The binder, a nanobody, covered a largely hydrophobic surface of helices, strands and loops on a bacterial SnoaL-like domain-containing protein. Its CDR3 lay among aliphatic and aromatic side chains and reached a pair of aspartates, while CDR1 and CDR2 met the neighboring loops and strand. All structures and effects described here were computed, and none was confirmed by experiment.

Target sequence: MSNFDRSTTEGAARYFQNCVRNGDVEGALSCFDAEAVYIPTLGNVVKGTAEIRKGLETLCGMKPNLQAKRSMAFEAGDLASWVDEWTLQATLPDGTALNMKGVSGDILKRQSDGTWVYLVDNPYGAAVLGEAD

Starting nanobody: QVQLQESGGGLVQPGGSLRLSCTASESIFSIVLMGWYRQISGKERELVARINLDSGSTDYSDSVKGRFTITRDNTKNTVYLQMNSLKRGDTAVYYCNAWILTKTAFFSIWGQGTQVTVSS

Modelled complex:
């Protein structure tokens, strides 16, 4: 049983990571605001939990090992800017190992019950700007 | 929206060579796997070659081993398929494929395909 303190931004982020590692789609999805925004690729913005669920279901089926090395939160009232260095290992059905890493640029929102959820999930951070001309 | 652009297909005689390229339209740090599939007329799309962009590991179908080589240019999100000793049986539409992995999603994208015809 995980003991993450979701009343803190770090605890909420760690809870999400733990849900992904355990393939717990419902737990992972509970970490998102109903109107959350996600950026799966550059130039593509997805809104709402139905689309986020689809992405999480596919990822959670891959034996994901999501970790964060360093992180920092910048809180302003009920909003927080969240930056983490994430790493992810996953395995295809044929046994192929996949590895990815990035630096996120997320926004979290504190709910009326005091817990934090993702409002903007940007796994690319500043890289969403793409290449300069 | 990210798109894959193939080039390098064409007509070549048996025994000849071609080099295919595939470039992602945007620079994406989340592409983990890129490769080539082909569709021979009347058959299902089949793997030809793929490369793991993190480890550099490659996989080839048995029918192309020793004749085809996949390589990468990570600065442009580009992979190449060098096809040597081409046979009439290699005639197909060749499709680029890429897999994207982030902390919240895993999915693939496909190119439009490029025709390779091996004929005298």
């Amino acid at each position: 049983m995980s003991n993450f303190d979701r009343s803190t931004t770090e605890g909420a982020a760690r809870y999400f990571q733990n849900c992904v590692r355990n393939g717990d789609v419902e737990g992972a999805l509970s970490c998102f605001d109903a109107e959350a925004v996600y950026i799966p690729t550059l130039g593509n913005v997805v809104k709402g939990t139905a689309e986020i669920r689809k992405g999480l279901e596919t990822l959670c089926g891959m034996k994901p090992n999501l970790q964060a090395k360093r992180s920092m939160a910048f809180e302003a009232g009920d909003l927080a800017s969240w930056v983490d260095e994430w790493t992810l290992q996953a395995t295809l059905p044929d046994g192929t190992a996949l590895n990815m890493k990035g630096v996120s640029g997320d926004i979290l929102k504190r709910q009326s019950d005091g817990t934090w959820v993702y409002l903007v999930d940007n796994p690319y951070g500043a890289a969403v700007l793409g290449e300069a001309d | 929206q990210v798109q894959l652009q193939e080039s390098g297909g064409g007509l070549v005689q048996p025994g000849g060579s071609l080099r295919l390229s595939c470039t992602a339209s945007e620079s994406i740090f989340s592409i983990v796997l890129m490769g080539w599939y082909r569709q021979i007329s009347g058959k299902e799309r089949e793997l030809v070659a793929r490369i793991n962009l993190d480890s550099g590991s490659t996989d080839y179908s048995d029918s192309v081993k020793g004749r085809f080589t996949i390589t990468r240019d990570n600065t442009k999100n580009t992979v190449y398929l060098q096809m040597n000793s081409l046979k009439r049986g290699d005639t197909a539409v060749y499709y680029c494929n890429a897999w994207i992995l982030t902390k919240t999603a895993f999915f693939s994208i496909w190119g439009q395909g490029t025709q390779v015809t091996v004929s005298s």

Residues were numbered sequentially along each chain, without an antibody numbering scheme. Each variant was compared with the reference, the best design up to that point, which was initially the starting nanobody.

The first variant, F106L, changed a CDR3 phenylalanine that lay against target Thr58, Leu59, Met62, Leu92 and Leu98. It proved a winner for predicted binding and became the reference. The leucine kept all these neighbors except Leu92, and its backbone formed a hydrogen bond with that of target Gly55. Binder Leu101, Lys103 and Ala105 also gained contacts, suggesting that the smaller side chain let the loop settle more closely.

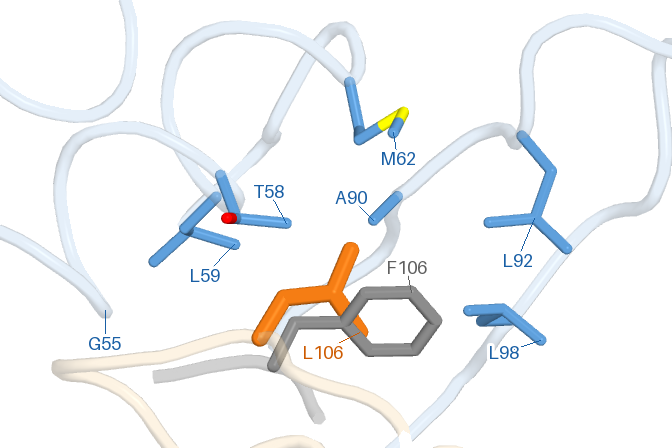
F106L beside target Gly55, Thr58, Leu59, Met62 and Leu98, with the old side chain gray, the new one orange and target residues blue. These views use one predicted model apiece and draw its polar contacts as dashes; a bond that most other predictions lack is treated as absent in the text.

S30G removed a CDR1 hydroxyl that was hydrogen-bonded to target Tyr124. It had no clear effect on predicted binding and was not kept. The glycine only grazed target Met100, so the lost bond apparently contributed little.

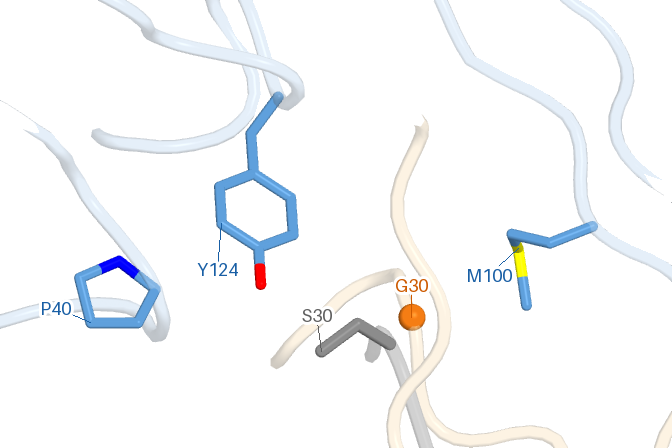
S30G with target Pro40, Met100 and Tyr124.

L101W enlarged a CDR3 residue that rested on target Leu88, Leu98 and Met100. Against the reference, this variant lost heavily on predicted affinity. The tryptophan kept those contacts and added target Gln89 and Ala90, but binder Lys103 exchanged its salt bridge with target Asp121 for one with Asp84. The bulky ring probably displaced the loop, at a cost its extra contacts could not repay.

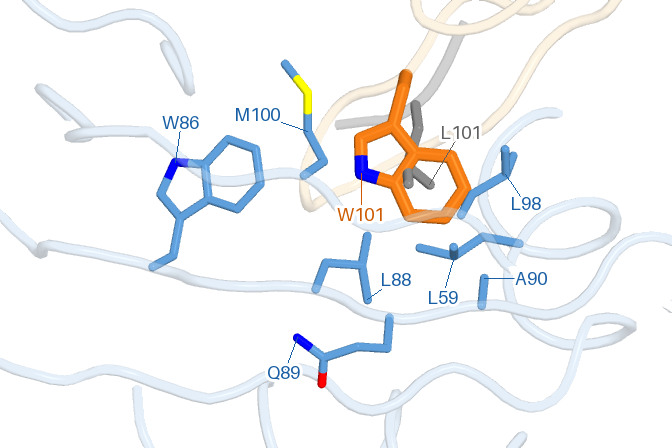
L101W with target Leu88, Gln89, Ala90, Leu98 and Met100.

A105S added a hydroxyl to a CDR3 alanine touching target Gly55. It was neutral for modelled binding and was set aside. The serine still met Gly55 and formed a hydrogen bond with target Tyr38, a gain that may only have offset the cost of stripping water from the hydroxyl.

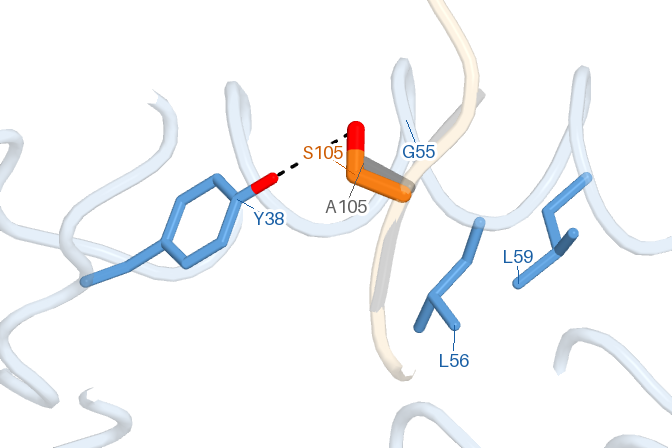
A105S with target Tyr38, Gly55, Leu56 and Leu59.

W99K replaced a CDR3 tryptophan that leaned on target Leu92. Its predicted effect was unfavorable. The lysine still reached Leu92, but a flexible, charged chain was presumably a poorer partner for leucine than a broad ring.

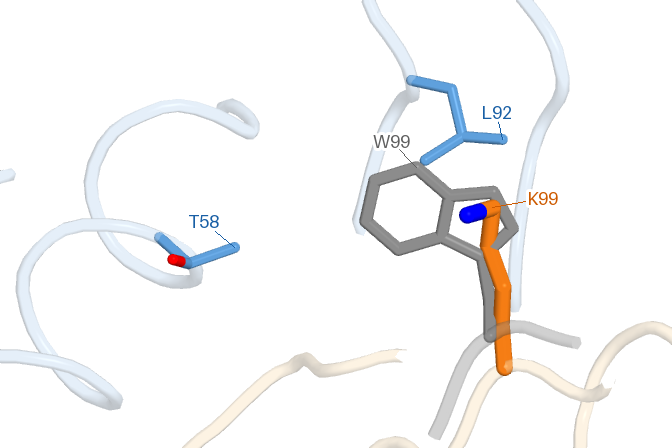
W99K with target Thr58 and Leu92.

W99F+A105W altered the binder residues touching target Leu92 and Gly55, respectively. This variant fell behind the reference on predicted affinity. Binder Phe99 retained Leu92, and binder Trp105 spread over target Tyr38, Val46, Glu51 and Gly55, while binder Lys103 lost contact with target Ser104. Crowding at position 105 or a smaller ring at position 99 could each have been responsible.

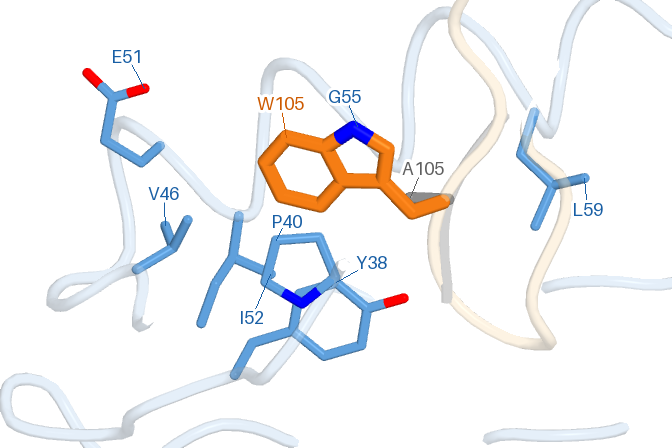
A105W with target Tyr38, Val46, Glu51 and Gly55.

F29N exchanged a CDR1 ring lying on target Leu42, Tyr124 and Ala127 for a small amide. It could be called neutral for predicted binding, and the reference stood. The asparagine gave up all three contacts and merely brushed target Met100, which suggested that the ring had added little overall.

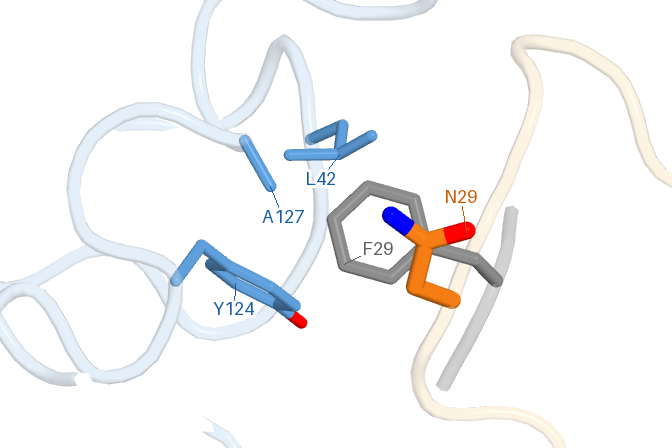
F29N with target Leu42, Tyr124 and Ala127.

F29L+A105S changed the same phenylalanine together with the binder alanine beside target Gly55. The computed effect was favorable, and both mutations were carried into the new reference. Binder Leu29 held target Leu42 and Tyr124, and binder Ser105 touched target Tyr38 and Gly55. Binder Ser27 gained a backbone hydrogen bond with target Leu42, and binder Ser30 reached target Met100. A better-seated CDR1 was a plausible explanation, since A105S alone had been neutral, but F29L was never tested alone and the gain belonged to the pair.

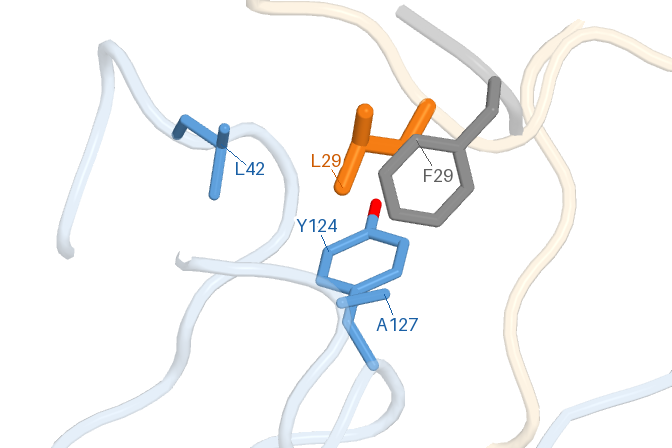
F29L with target Leu42, Tyr124 and Ala127.

S30G was next made in this background, where the serine touched target Met100 and was hydrogen-bonded to target Tyr124. The variant tied with the reference on predicted affinity and was not adopted. The glycine made only faint contact with either residue, but the backbone of binder Ser27 and Leu29 found new hydrogen bonds with target Thr41 and Gly43, which may have compensated.

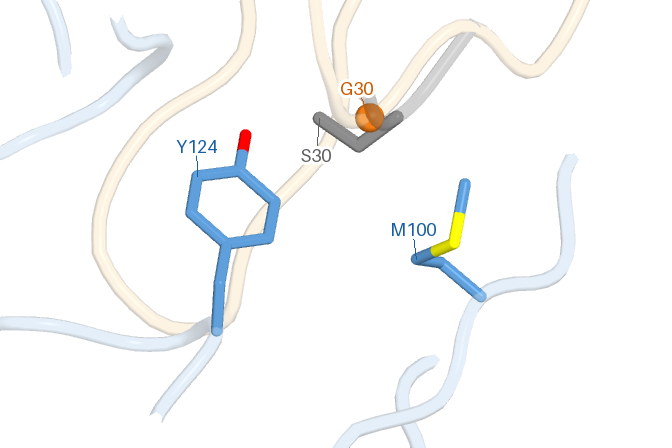
S30G with target Met100 and Tyr124.

R50N removed a CDR2 arginine that formed a salt bridge with target Asp94 and a hydrogen bond with target Thr96. It was neutral for predicted binding, leaving the reference unchanged. The asparagine made no lasting contact with the target. The arginine's polar bonds may have been worth little more than the interactions with water that they replaced.

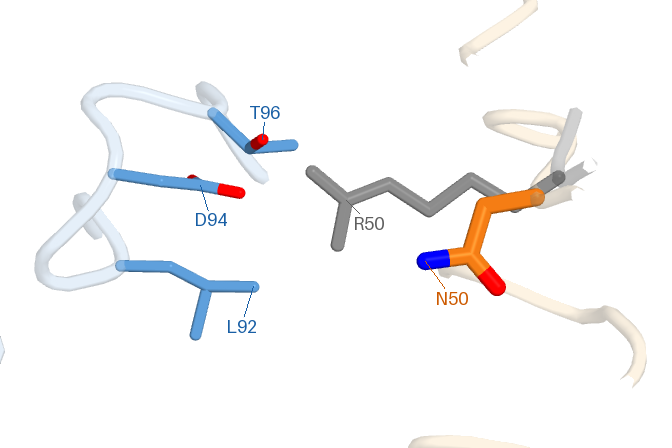
R50N with target Leu92, Asp94 and Thr96.

S27R+K103R combined mutations in CDR1 and CDR3. Binder Ser27 had a backbone hydrogen bond with target Leu42, while binder Lys103 ran past target Leu66, Trp86, Ser104 and Pro123 to form salt bridges with Asp106 and Asp121. The modelled effect was unfavorable. Binder Arg27 kept the backbone bond, and binder Arg103 kept both salt bridges and formed a hydrogen bond with target Ser104, but binder Leu106 lost target Leu98. The larger guanidinium group may have shifted CDR3, although neither mutation was tested separately.

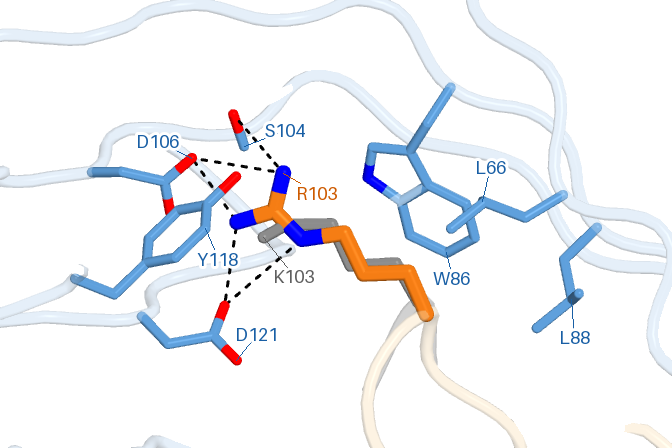
K103R with target Leu66, Trp86, Ser104, Asp106 and Asp121.

L106F restored the original ring in place of a leucine that contacted target Thr58, Leu59, Met62 and Leu98 and was backbone-bonded to Gly55. Relative to the reference, it lost on predicted affinity. The phenylalanine regained target Leu92 but gave up Leu59 and the Gly55 bond. This mirrored the first variant and supported the inference that leucine fitted better against this helix.

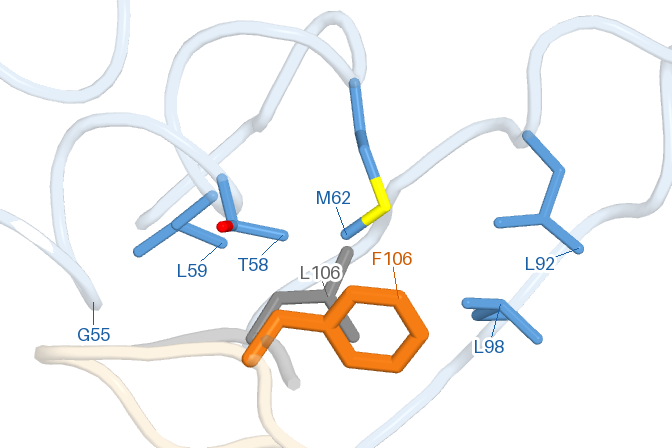
L106F with target Gly55, Thr58, Leu59, Met62, Leu92 and Leu98.

R50S+K103Y replaced the binder arginine paired with target Asp94 and the binder lysine paired with target Asp106 and Asp121. The combination was a heavy loser for predicted binding. Binder Ser50 had no persistent target partner. Binder Tyr103 occupied the lysine's site and added target Phe16, but offered the two aspartates only hydrogen bonds, and CDR1 lost contacts as well. Because R50N had been tolerated, loss of the charge at position 103 was the likelier cause, though it was not isolated.

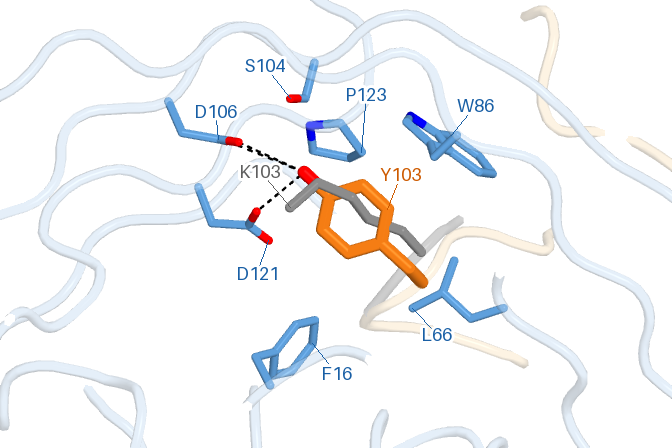
K103Y with target Phe16, Trp86, Asp106 and Asp121.

S105K placed a long, charged side chain where serine had touched target Tyr38 and Gly55. Its predicted effect was strongly unfavorable. The lysine kept both neighbors, but binder Thr104 lost target Tyr38, and binder Lys103 switched from target Asp121 to Asp84, as it had with L101W. The site probably lacked room for the side chain or a partner for its charge.

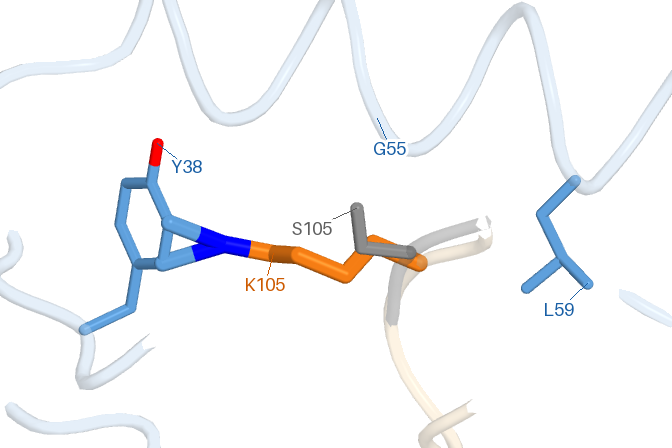
S105K with target Tyr38, Gly55 and Leu59.

I31M changed a CDR1 residue that scarcely reached target Met100. The variant was level with the reference on predicted affinity and was not retained. The methionine was equally peripheral. Binder Glu26 gained hydrogen bonds with target Thr41 and Gly43 while binder Ser27 lost its bond with target Leu42, apparently an even exchange.

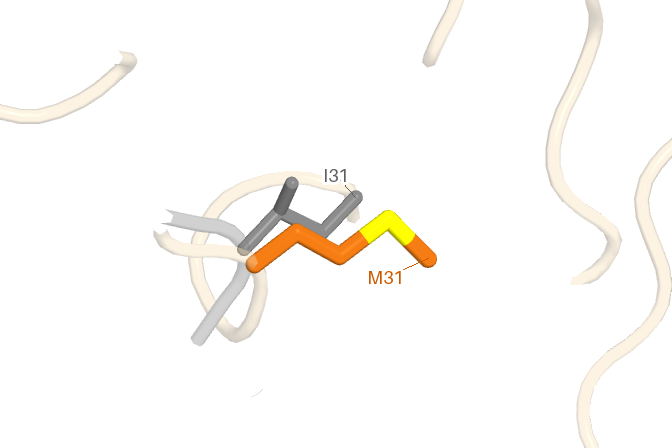
I31M, with no target residue close enough to be drawn.

M34I+T104S changed a CDR1 methionine with no stable target contact and a CDR3 threonine that touched target Phe32, Tyr38 and Leu56 and was hydrogen-bonded to Asp121. The pair was neutral for computed binding and was not kept. Binder Ile34 remained outside the interface, while binder Ser104 traded the threonine's three neighbors for target Phe16 and preserved the Asp121 bond. The shared hydroxyl may have mattered more than the methyl group.

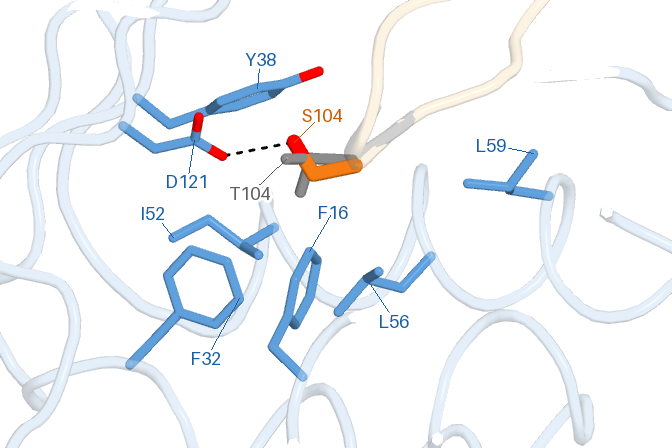
T104S with target Phe16, Phe32, Tyr38, Leu56 and Asp121.

The best design overall was therefore F29L+A105S+F106L. It was predicted to bind far better than the starting nanobody, with moderate confidence in the modelled interface.

Final nanobody: QVQLQESGGGLVQPGGSLRLSCTASESILSIVLMGWYRQISGKERELVARINLDSGSTDYSDSVKGRFTITRDNTKNTVYLQMNSLKRGDTAVYYCNAWILTKTSLFSIWGQGTQVTVSS

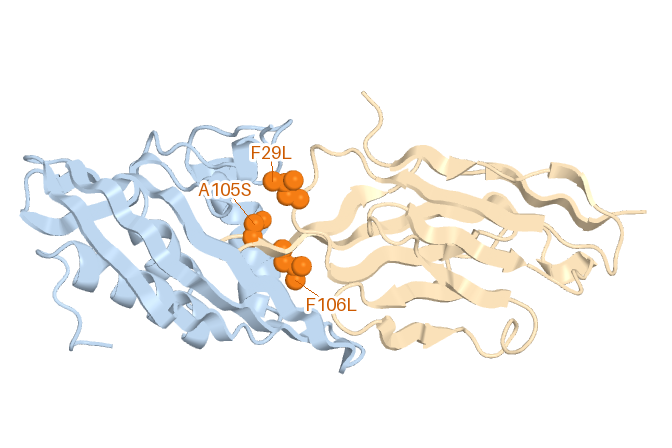
The final complex, with the target pale blue, the binder pale orange and the side chains that differ from the start shown as orange spheres.

Taken together, the predictions favored a binder whose CDR3 carried the interface with closely fitted side chains. They favored leucine at binder position 106, against the target helix bearing Gly55 and Leu59, and at position 101, against target Leu88, Leu98 and Met100. Tryptophan suited binder position 99 beside target Leu92, and lysine at position 103 paired with target Asp106 and Asp121 in every reference. Binder position 104 accepted either small hydroxyl-bearing residue, and position 105 accepted alanine or serine. In CDR1, Leu29 was favored in combination with Ser105, whereas binder positions 30, 31 and 50 tolerated the substitutions tried. The predictions argued against larger rings at binder positions 101 and 106, lysine at 99 or 105 and, less certainly, tryptophan at 105 or any replacement of Lys103. All three large predicted losses coincided with loss of the salt bridge between binder position 103 and target Asp121, making it a contact to preserve.